# Mutations in a minibinder against a CheW-like protein from Chloroflexus

Target, a CheW-like domain-containing protein from Chloroflexus: MMSHTFVTFRAGNQIFALALSVVQQVVRLPAITPVAGAPPAIAGLLDFHGRLIPVLIGHYLLEQPVNIHLNSMVMILGVDVDQPQLGLLVDEVFGVYQAQPADLIPLALGSHVLAASLRTHDGIIPVLDPESLAMYAQAVAAPARVA

Starting minibinder, 67 residues: SSLEDLSDQAAIIIFKKLVEEKGLDVDKSSYDELEKVYEEALKDLAKQGIKSNLTPDEFFEKFKEQQ

Predicted starting complex, target first:
């Protein structure tokens, strides 16, 4: 299924997009519990309706300078509405952007966590791959649960 | 903003796009005609896995508030 409806947001000096279908909620910076030994990209754990999910700092995705502010936002992500998978900590969420199919240029495999480029009147916006984000966040957080 | 607000925003944007594509004038079109366009917008969202729960009356109330 190809998505045409995106949420746009900023982390550092970069604007990104994610398919609206994977954005379950956007909240102002909630209480995040730091995890000892967690990598720098993980802000900690968030209790979202009784489920603990890792919070990934958006600035690290494209090696942006990291500044976490009290007014930051967390986007709750997951393709299954009953199973939120991660929070993405960003500086600002702009809103909904409706794209034309011709403005979406898929990116080659190995493009980190990017799925596509989105052409807009104001420039080109990288589109994040929600599955890659979830895998990255879970892989980074999983070592803390040593078996 | 909550997810419901974003989904409602998406419905408004798609509705406006559909109205423009059909050559309709929101101010001159009948309610029934606009309601069918809204249903088409909801169908488009549903194909993308996005759900908006506004009734047509609720949608048009929000639409007019944002004009």

The target site comprised strand residues Thr5, Val7, Gln24 to Val26, Gly95, Val96 and Gln98, helical residues Leu20 and Ser21, and loop residues Met2 to His4, Val23 and Gln100. It thus mixed aliphatic side chains with largely uncharged polar ones. All structures and binding outcomes were computed, and none was checked by experiment. Each trial was built on the best design so far and compared with it.

## The binder's helices and flanking loops

Trial 1 placed Lys17Tyr in helix 1, after which predicted affinity was lower. Neither the starting design nor the variant could be placed reliably on the target, so no contact explained the cost of exchanging a flexible cation for an aromatic ring.

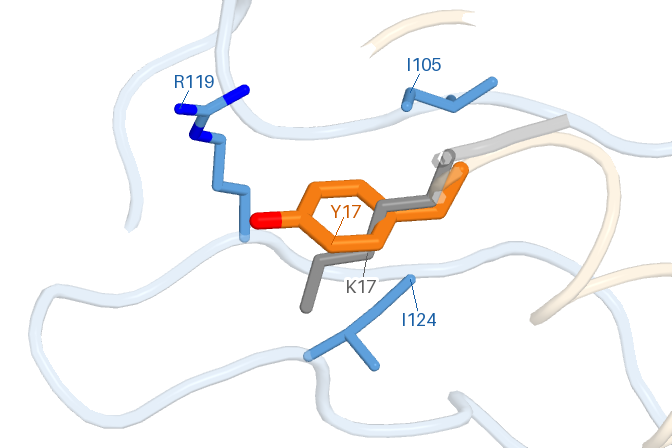
Lys17Tyr with target Ile105, Arg119 and Ile124, the old binder laid onto the new pose; close-ups show the old side chain in gray, the new in orange and target residues in blue. The close-ups each come from a single predicted structure, whose polar contacts are dashed; only those that persist from model to model count as bonds in the text.

Trial 2 combined Leu6Ile in helix 1 with Ile50Leu in a loop, and modelling suggested poorer binding. Both mutations preserved size and hydrophobicity while moving a branch point. The binding mode was uncertain before and after, and their effects could not be separated.

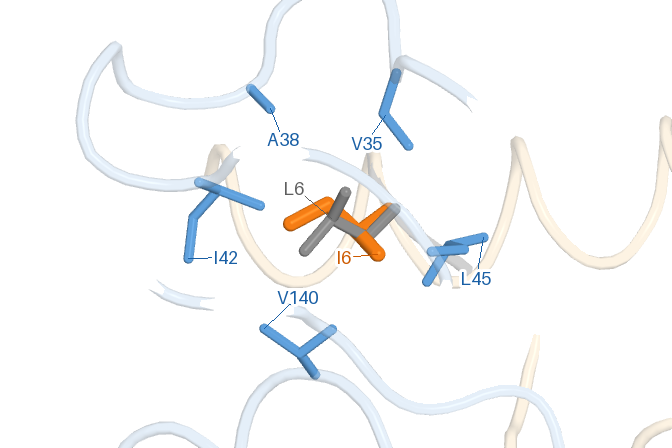
Leu6Ile with target Val35, Ala38, Ile42, Leu45 and Val140, the old binder laid onto the new pose.

With Leu45Val and Lys47Tyr in helix 2, trial 3 was expected to weaken recognition of the target. Again no dependable complex emerged. Valine generally suits helices less well than leucine, but either mutation could have been responsible.

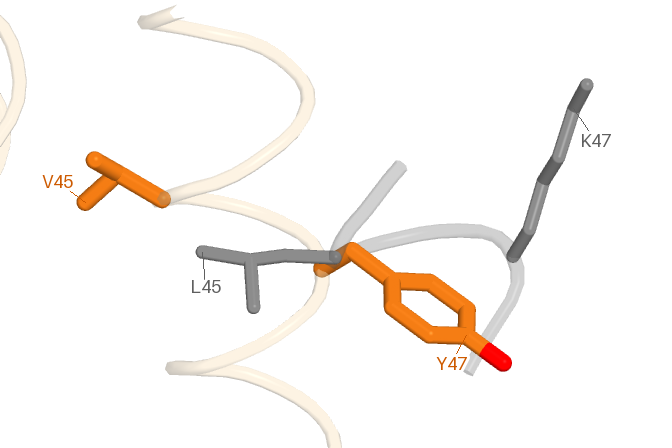
Leu45Val and Lys47Tyr, the old binder laid onto the new pose, with no target residue near enough to draw.

After Leu3Phe in helix 1, tested in trial 4, computed affinity was about the same. The larger hydrophobic side chain left the binder's placement unresolved, and the mutation was not kept.

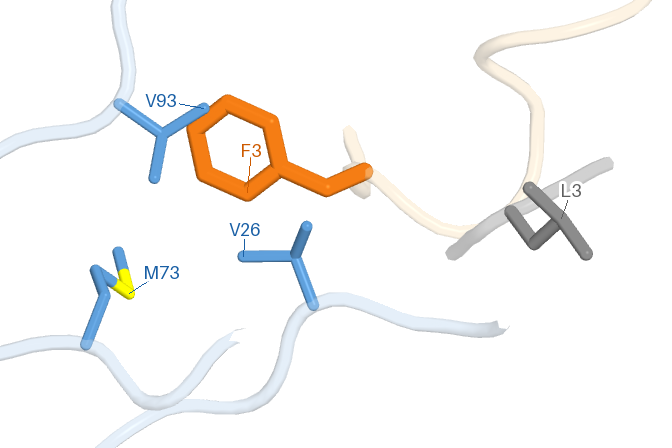
Leu3Phe with target Val26, Met73 and Val93, the old binder laid onto the new pose.

Trial 5 paired Ser1Leu at the N terminus with Ile14Tyr in helix 1, and the calculation pointed to poorer binding. Both added bulk, but neither design offered trustworthy contacts from which to infer a cause.

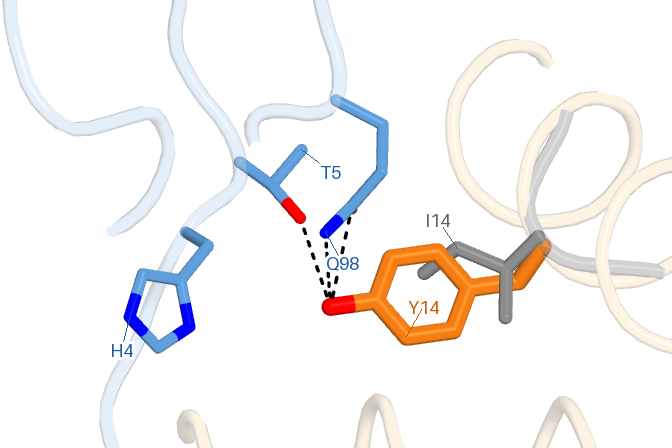
Ile14Tyr with target His4, Thr5 and Gln98.

Given the loop mutation Ile50Asn in trial 6, recognition was predicted to deteriorate. The amide removed hydrophobic surface that may have served the fold or the interface, although the docking remained too uncertain to tell.

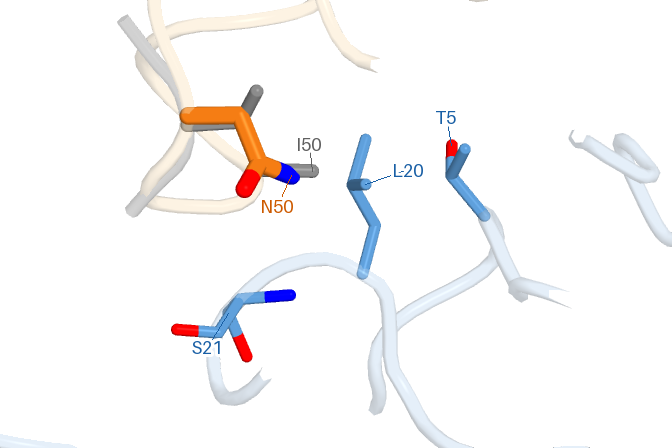
Ile50Asn with target Thr5, Leu20 and Ser21.

After trial 7 introduced Lys47Ser in helix 2, predicted affinity was higher. The previously unplaced binder now adopted a defined position, in which Ser47 grazed target Met1. So slight a contact hardly explained the gain, and removing the long, charged lysine may have mattered more. Lys47Ser was carried forward.

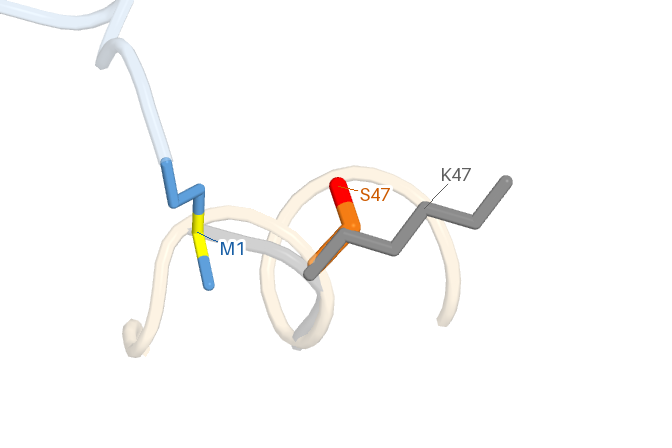
Lys47Ser with target Met1.

Trial 8 tested Ser1Ile, for which modelling indicated poorer binding. Binder Ser1 had lightly contacted target Gln25 and Val26, whereas the variant had no reliable placement. A branched, nonpolar residue may have fitted less readily beside this strand.

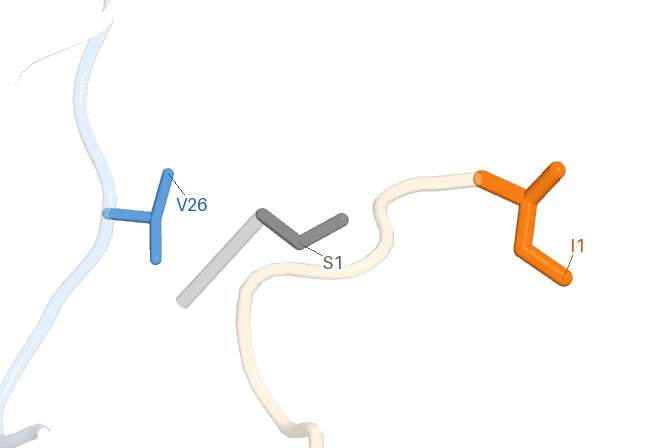
Ser1Ile with target Val26, the variant laid onto the earlier design's pose.

## Around target Gln98, Val96 and His4

With Lys17Glu in helix 1, trial 9 was predicted to improve recognition greatly. Lys17 had only brushed target Gln98, while Glu17 packed against it. The shorter side chain plausibly fitted better, and its carboxylate could accept hydrogen bonds from glutamine amides in this region. The mutation joined Lys47Ser in the best design so far.

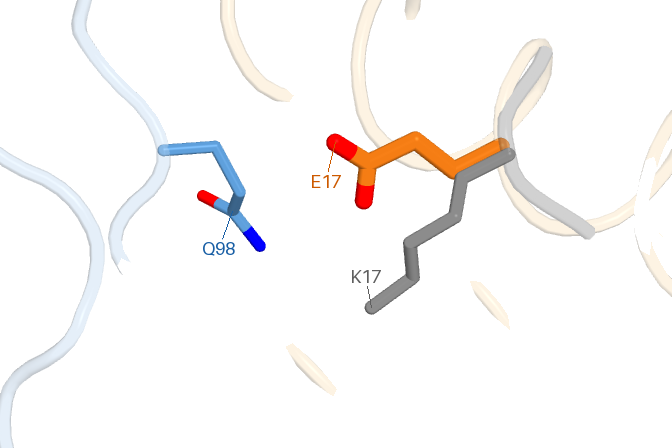
Lys17Glu with target Gln98.

After Ile13Tyr, one helical turn away, computed affinity in trial 10 was far lower. Binder Ile13 had rested against target Val96 and Gln98, and with tyrosine the complex was no longer well defined. A compact aliphatic group apparently suited this strand surface better than a long ring with a polar tip.

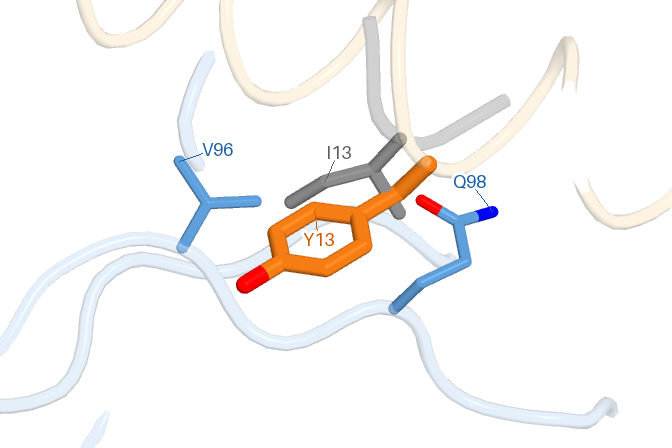
Ile13Tyr with target Val96 and Gln98.

Modelling Asp44Tyr in helix 2, in trial 11, suggested much poorer binding. Binder Asp44 had formed a hydrogen bond to target His4, but the variant could not be docked with confidence. A short carboxylate is a good partner for imidazole, and tyrosine probably disrupted that pairing while adding bulk.

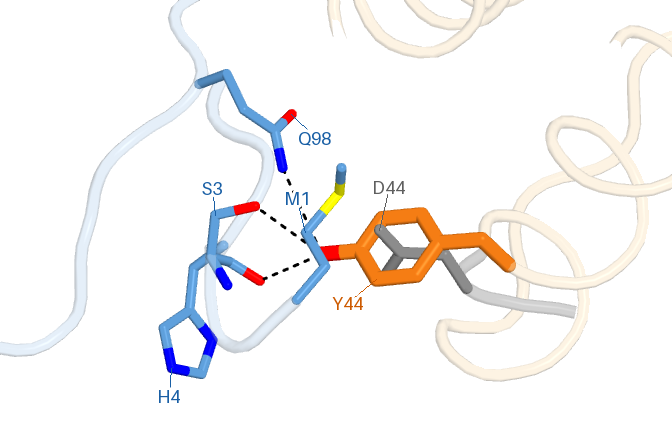
Asp44Tyr with target Met1, Ser3, His4 and Gln98.

When trial 12 combined Ser1Ile with Ala46Glu in helix 2, recognition was expected to deteriorate sharply. Neither original residue had touched the target consistently, yet the variant lost its defined binding mode, so direct contacts gave no explanation. Ser1Ile had been unfavorable alone in an earlier background, but the share due to Ala46Glu was unknown.

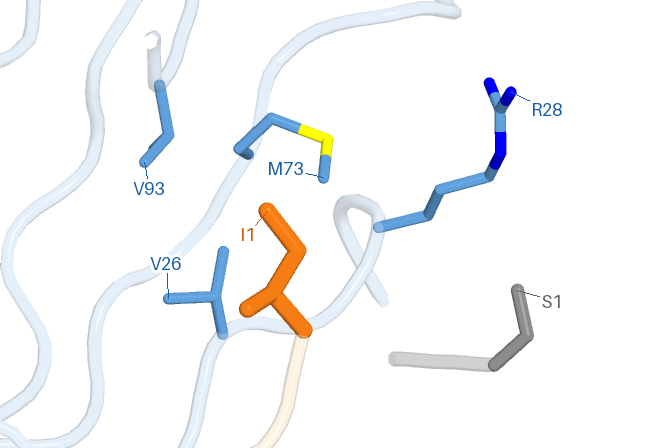
Ser1Ile with target Val26, Arg28, Met73 and Val93, the variant laid onto the earlier design's pose.

## Helix 1 and the surface from target Leu20 to Gln100

After Ala10Arg in trial 13, predicted affinity fell steeply. Binder Ala10 had been in faint contact with target Thr5, Leu20 and Val96, and the arginine variant found no dependable position. The methyl group probably faced a confined, mostly nonpolar space that could not accommodate a long, charged side chain.

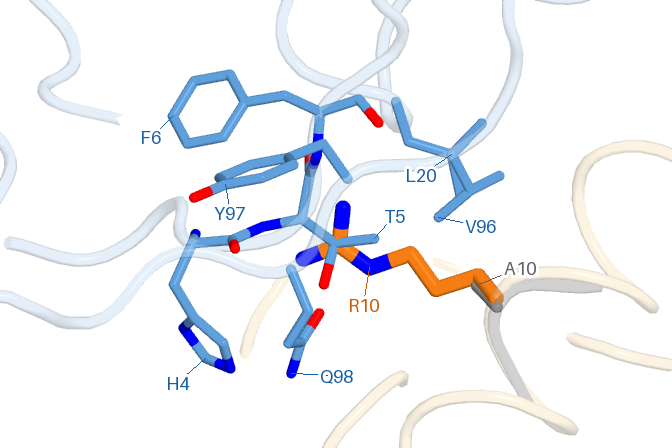
Ala10Arg with target residues including Thr5, Leu20 and Val96, the variant laid onto the earlier design's pose.

For Ile14Ala in trial 14, the calculation suggested poorer binding. Ile14 had packed against target Gln98, which alanine scarcely reached. New packing appeared between binder Leu6 and target Gly95, and between binder Ile50 and target Thr5, but apparently did not compensate for the shortened side chain.

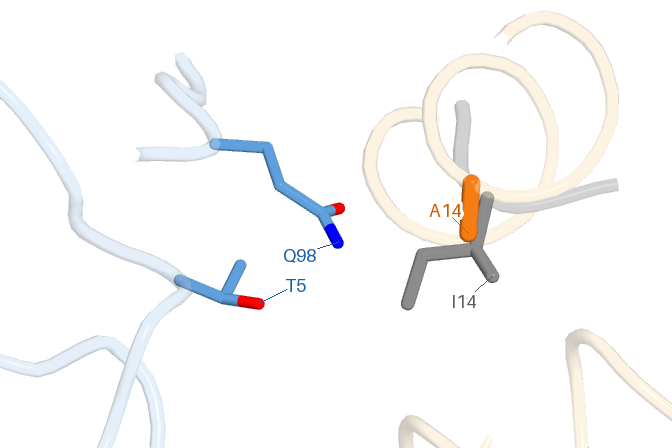
Ile14Ala with target Thr5 and Gln98.

With Ser1Met and Ala10Gly together in trial 15, recognition was predicted to become much worse. Position 1, previously without a stable partner, formed a main-chain hydrogen bond with the backbone of target Val26, and binder Glu17 gained a hydrogen bond to target Gln100. However, Gly10 kept alanine's light contact with target Leu20 and Val96 but not Thr5, and binder Leu6 ceased to pack against Val96.

Lost packing and glycine's low helix propensity may have outweighed the added hydrogen bonds, although neither mutation was tested alone.

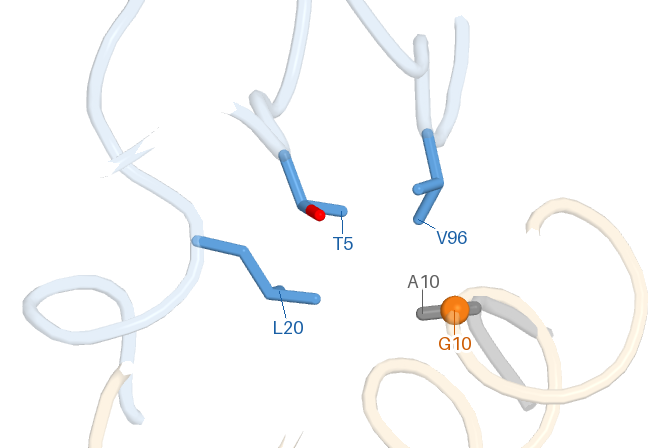
Ala10Gly with target Thr5, Leu20 and Val96.

After Glu17Met in trial 16, modelled affinity was lower. Both side chains packed against target Gln98, so that contact did not account for the difference. Together with the lysine and tyrosine results, this suggested that position 17 benefited from glutamate's charge or hydrogen-bonding capacity in addition to its packing.

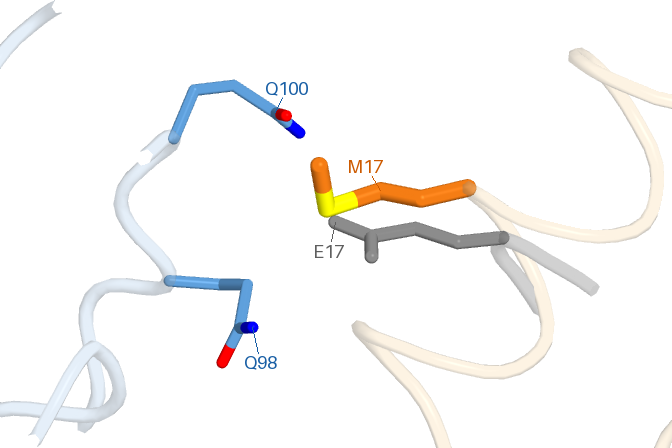
Glu17Met with target Gln98 and Gln100.

## The target segment from Leu20 to Val26

With Leu3Arg and Ser7Ile in helix 1, trial 17 was expected to improve recognition. Leu3 had lacked a persistent target contact, whereas Arg3 formed hydrogen bonds to the backbone of target Leu20, Ser21 and Val23 and packed against Gln24. Ile7, like the serine before it, only skimmed target Leu20. Binder Ser1 also gained a backbone-to-backbone hydrogen bond with target Val26.

A guanidinium group is well suited to donating hydrogen bonds to clustered carbonyls at a helix end. This made Arg3 a plausible contributor, but no variant separated its effect from that of Ile7. Both mutations were kept.

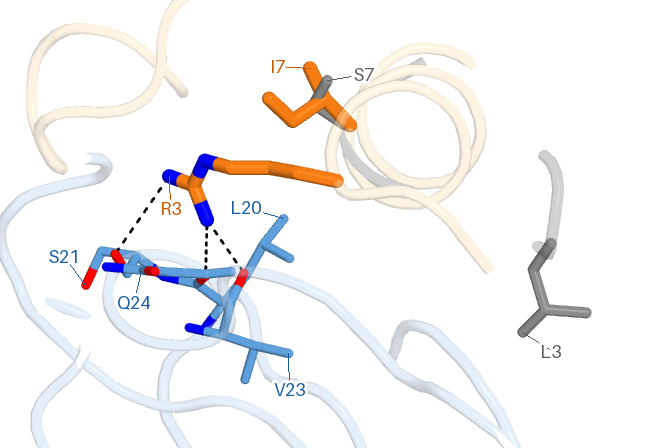
Leu3Arg and Ser7Ile with target Leu20, Ser21, Val23 and Gln24, the old binder laid onto the new pose.

## The whole interface

The best design overall came from trial 17 and carried Leu3Arg, Ser7Ile, Lys17Glu and Lys47Ser. Its interface was modelled with confidence, and its predicted binding was far better than that of the starting design.

Final sequence: SSREDLIDQAAIIIFKELVEEKGLDVDKSSYDELEKVYEEALKDLASQGIKSNLTPDEFFEKFKEQQ

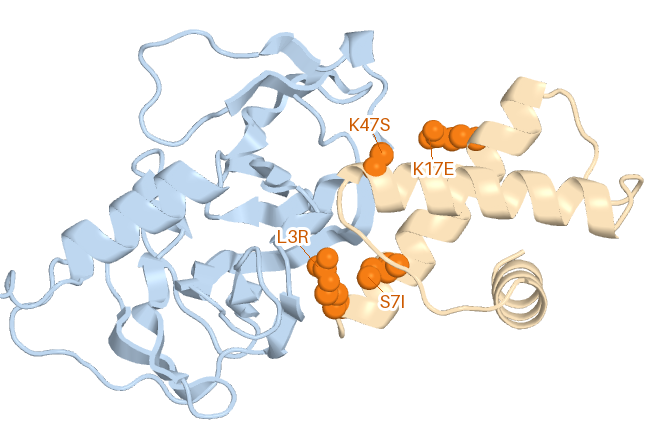
The final complex, with the target in pale blue, the binder in pale orange and side chains that differ from the start as orange spheres.

Helix 1 supplied much of the packing. Binder Leu6 lay against target Leu20 and Val96, Gln9 against Val96, Ile13 against Val96 and Gln98, and Ile14 against Gln98. At one end, binder Ser1 and Arg3 engaged the target backbone. At the other, binder Glu17 contacted target Gln98 and formed a hydrogen bond to Gln100.

From helix 2, Asp44 packed against target His4 and formed a hydrogen bond with it. Binder Gln48 rested on target Ser3 and His4 and made hydrogen bonds to the backbone and side chains of His4 and Thr5. In the following loop, Ile50 covered target Leu20 and Ser21. Binder Gln9 and Gln48 were never varied, so their roles rested on the model alone.

Overall, the predictions favored a binder with aliphatic side chains at positions 6, 13, 14 and 50, and a small alanine at 10, facing the target surface around Leu20, Val96 and Gln98. Around this core they favored glutamate at 17, aspartate at 44, serine at 1 and 47, and arginine at 3 together with isoleucine at 7. They disfavored tyrosine at 13, 17 or 44, arginine at 10, lysine or methionine at 17, truncation at 14, asparagine at 50 and isoleucine at the N terminus.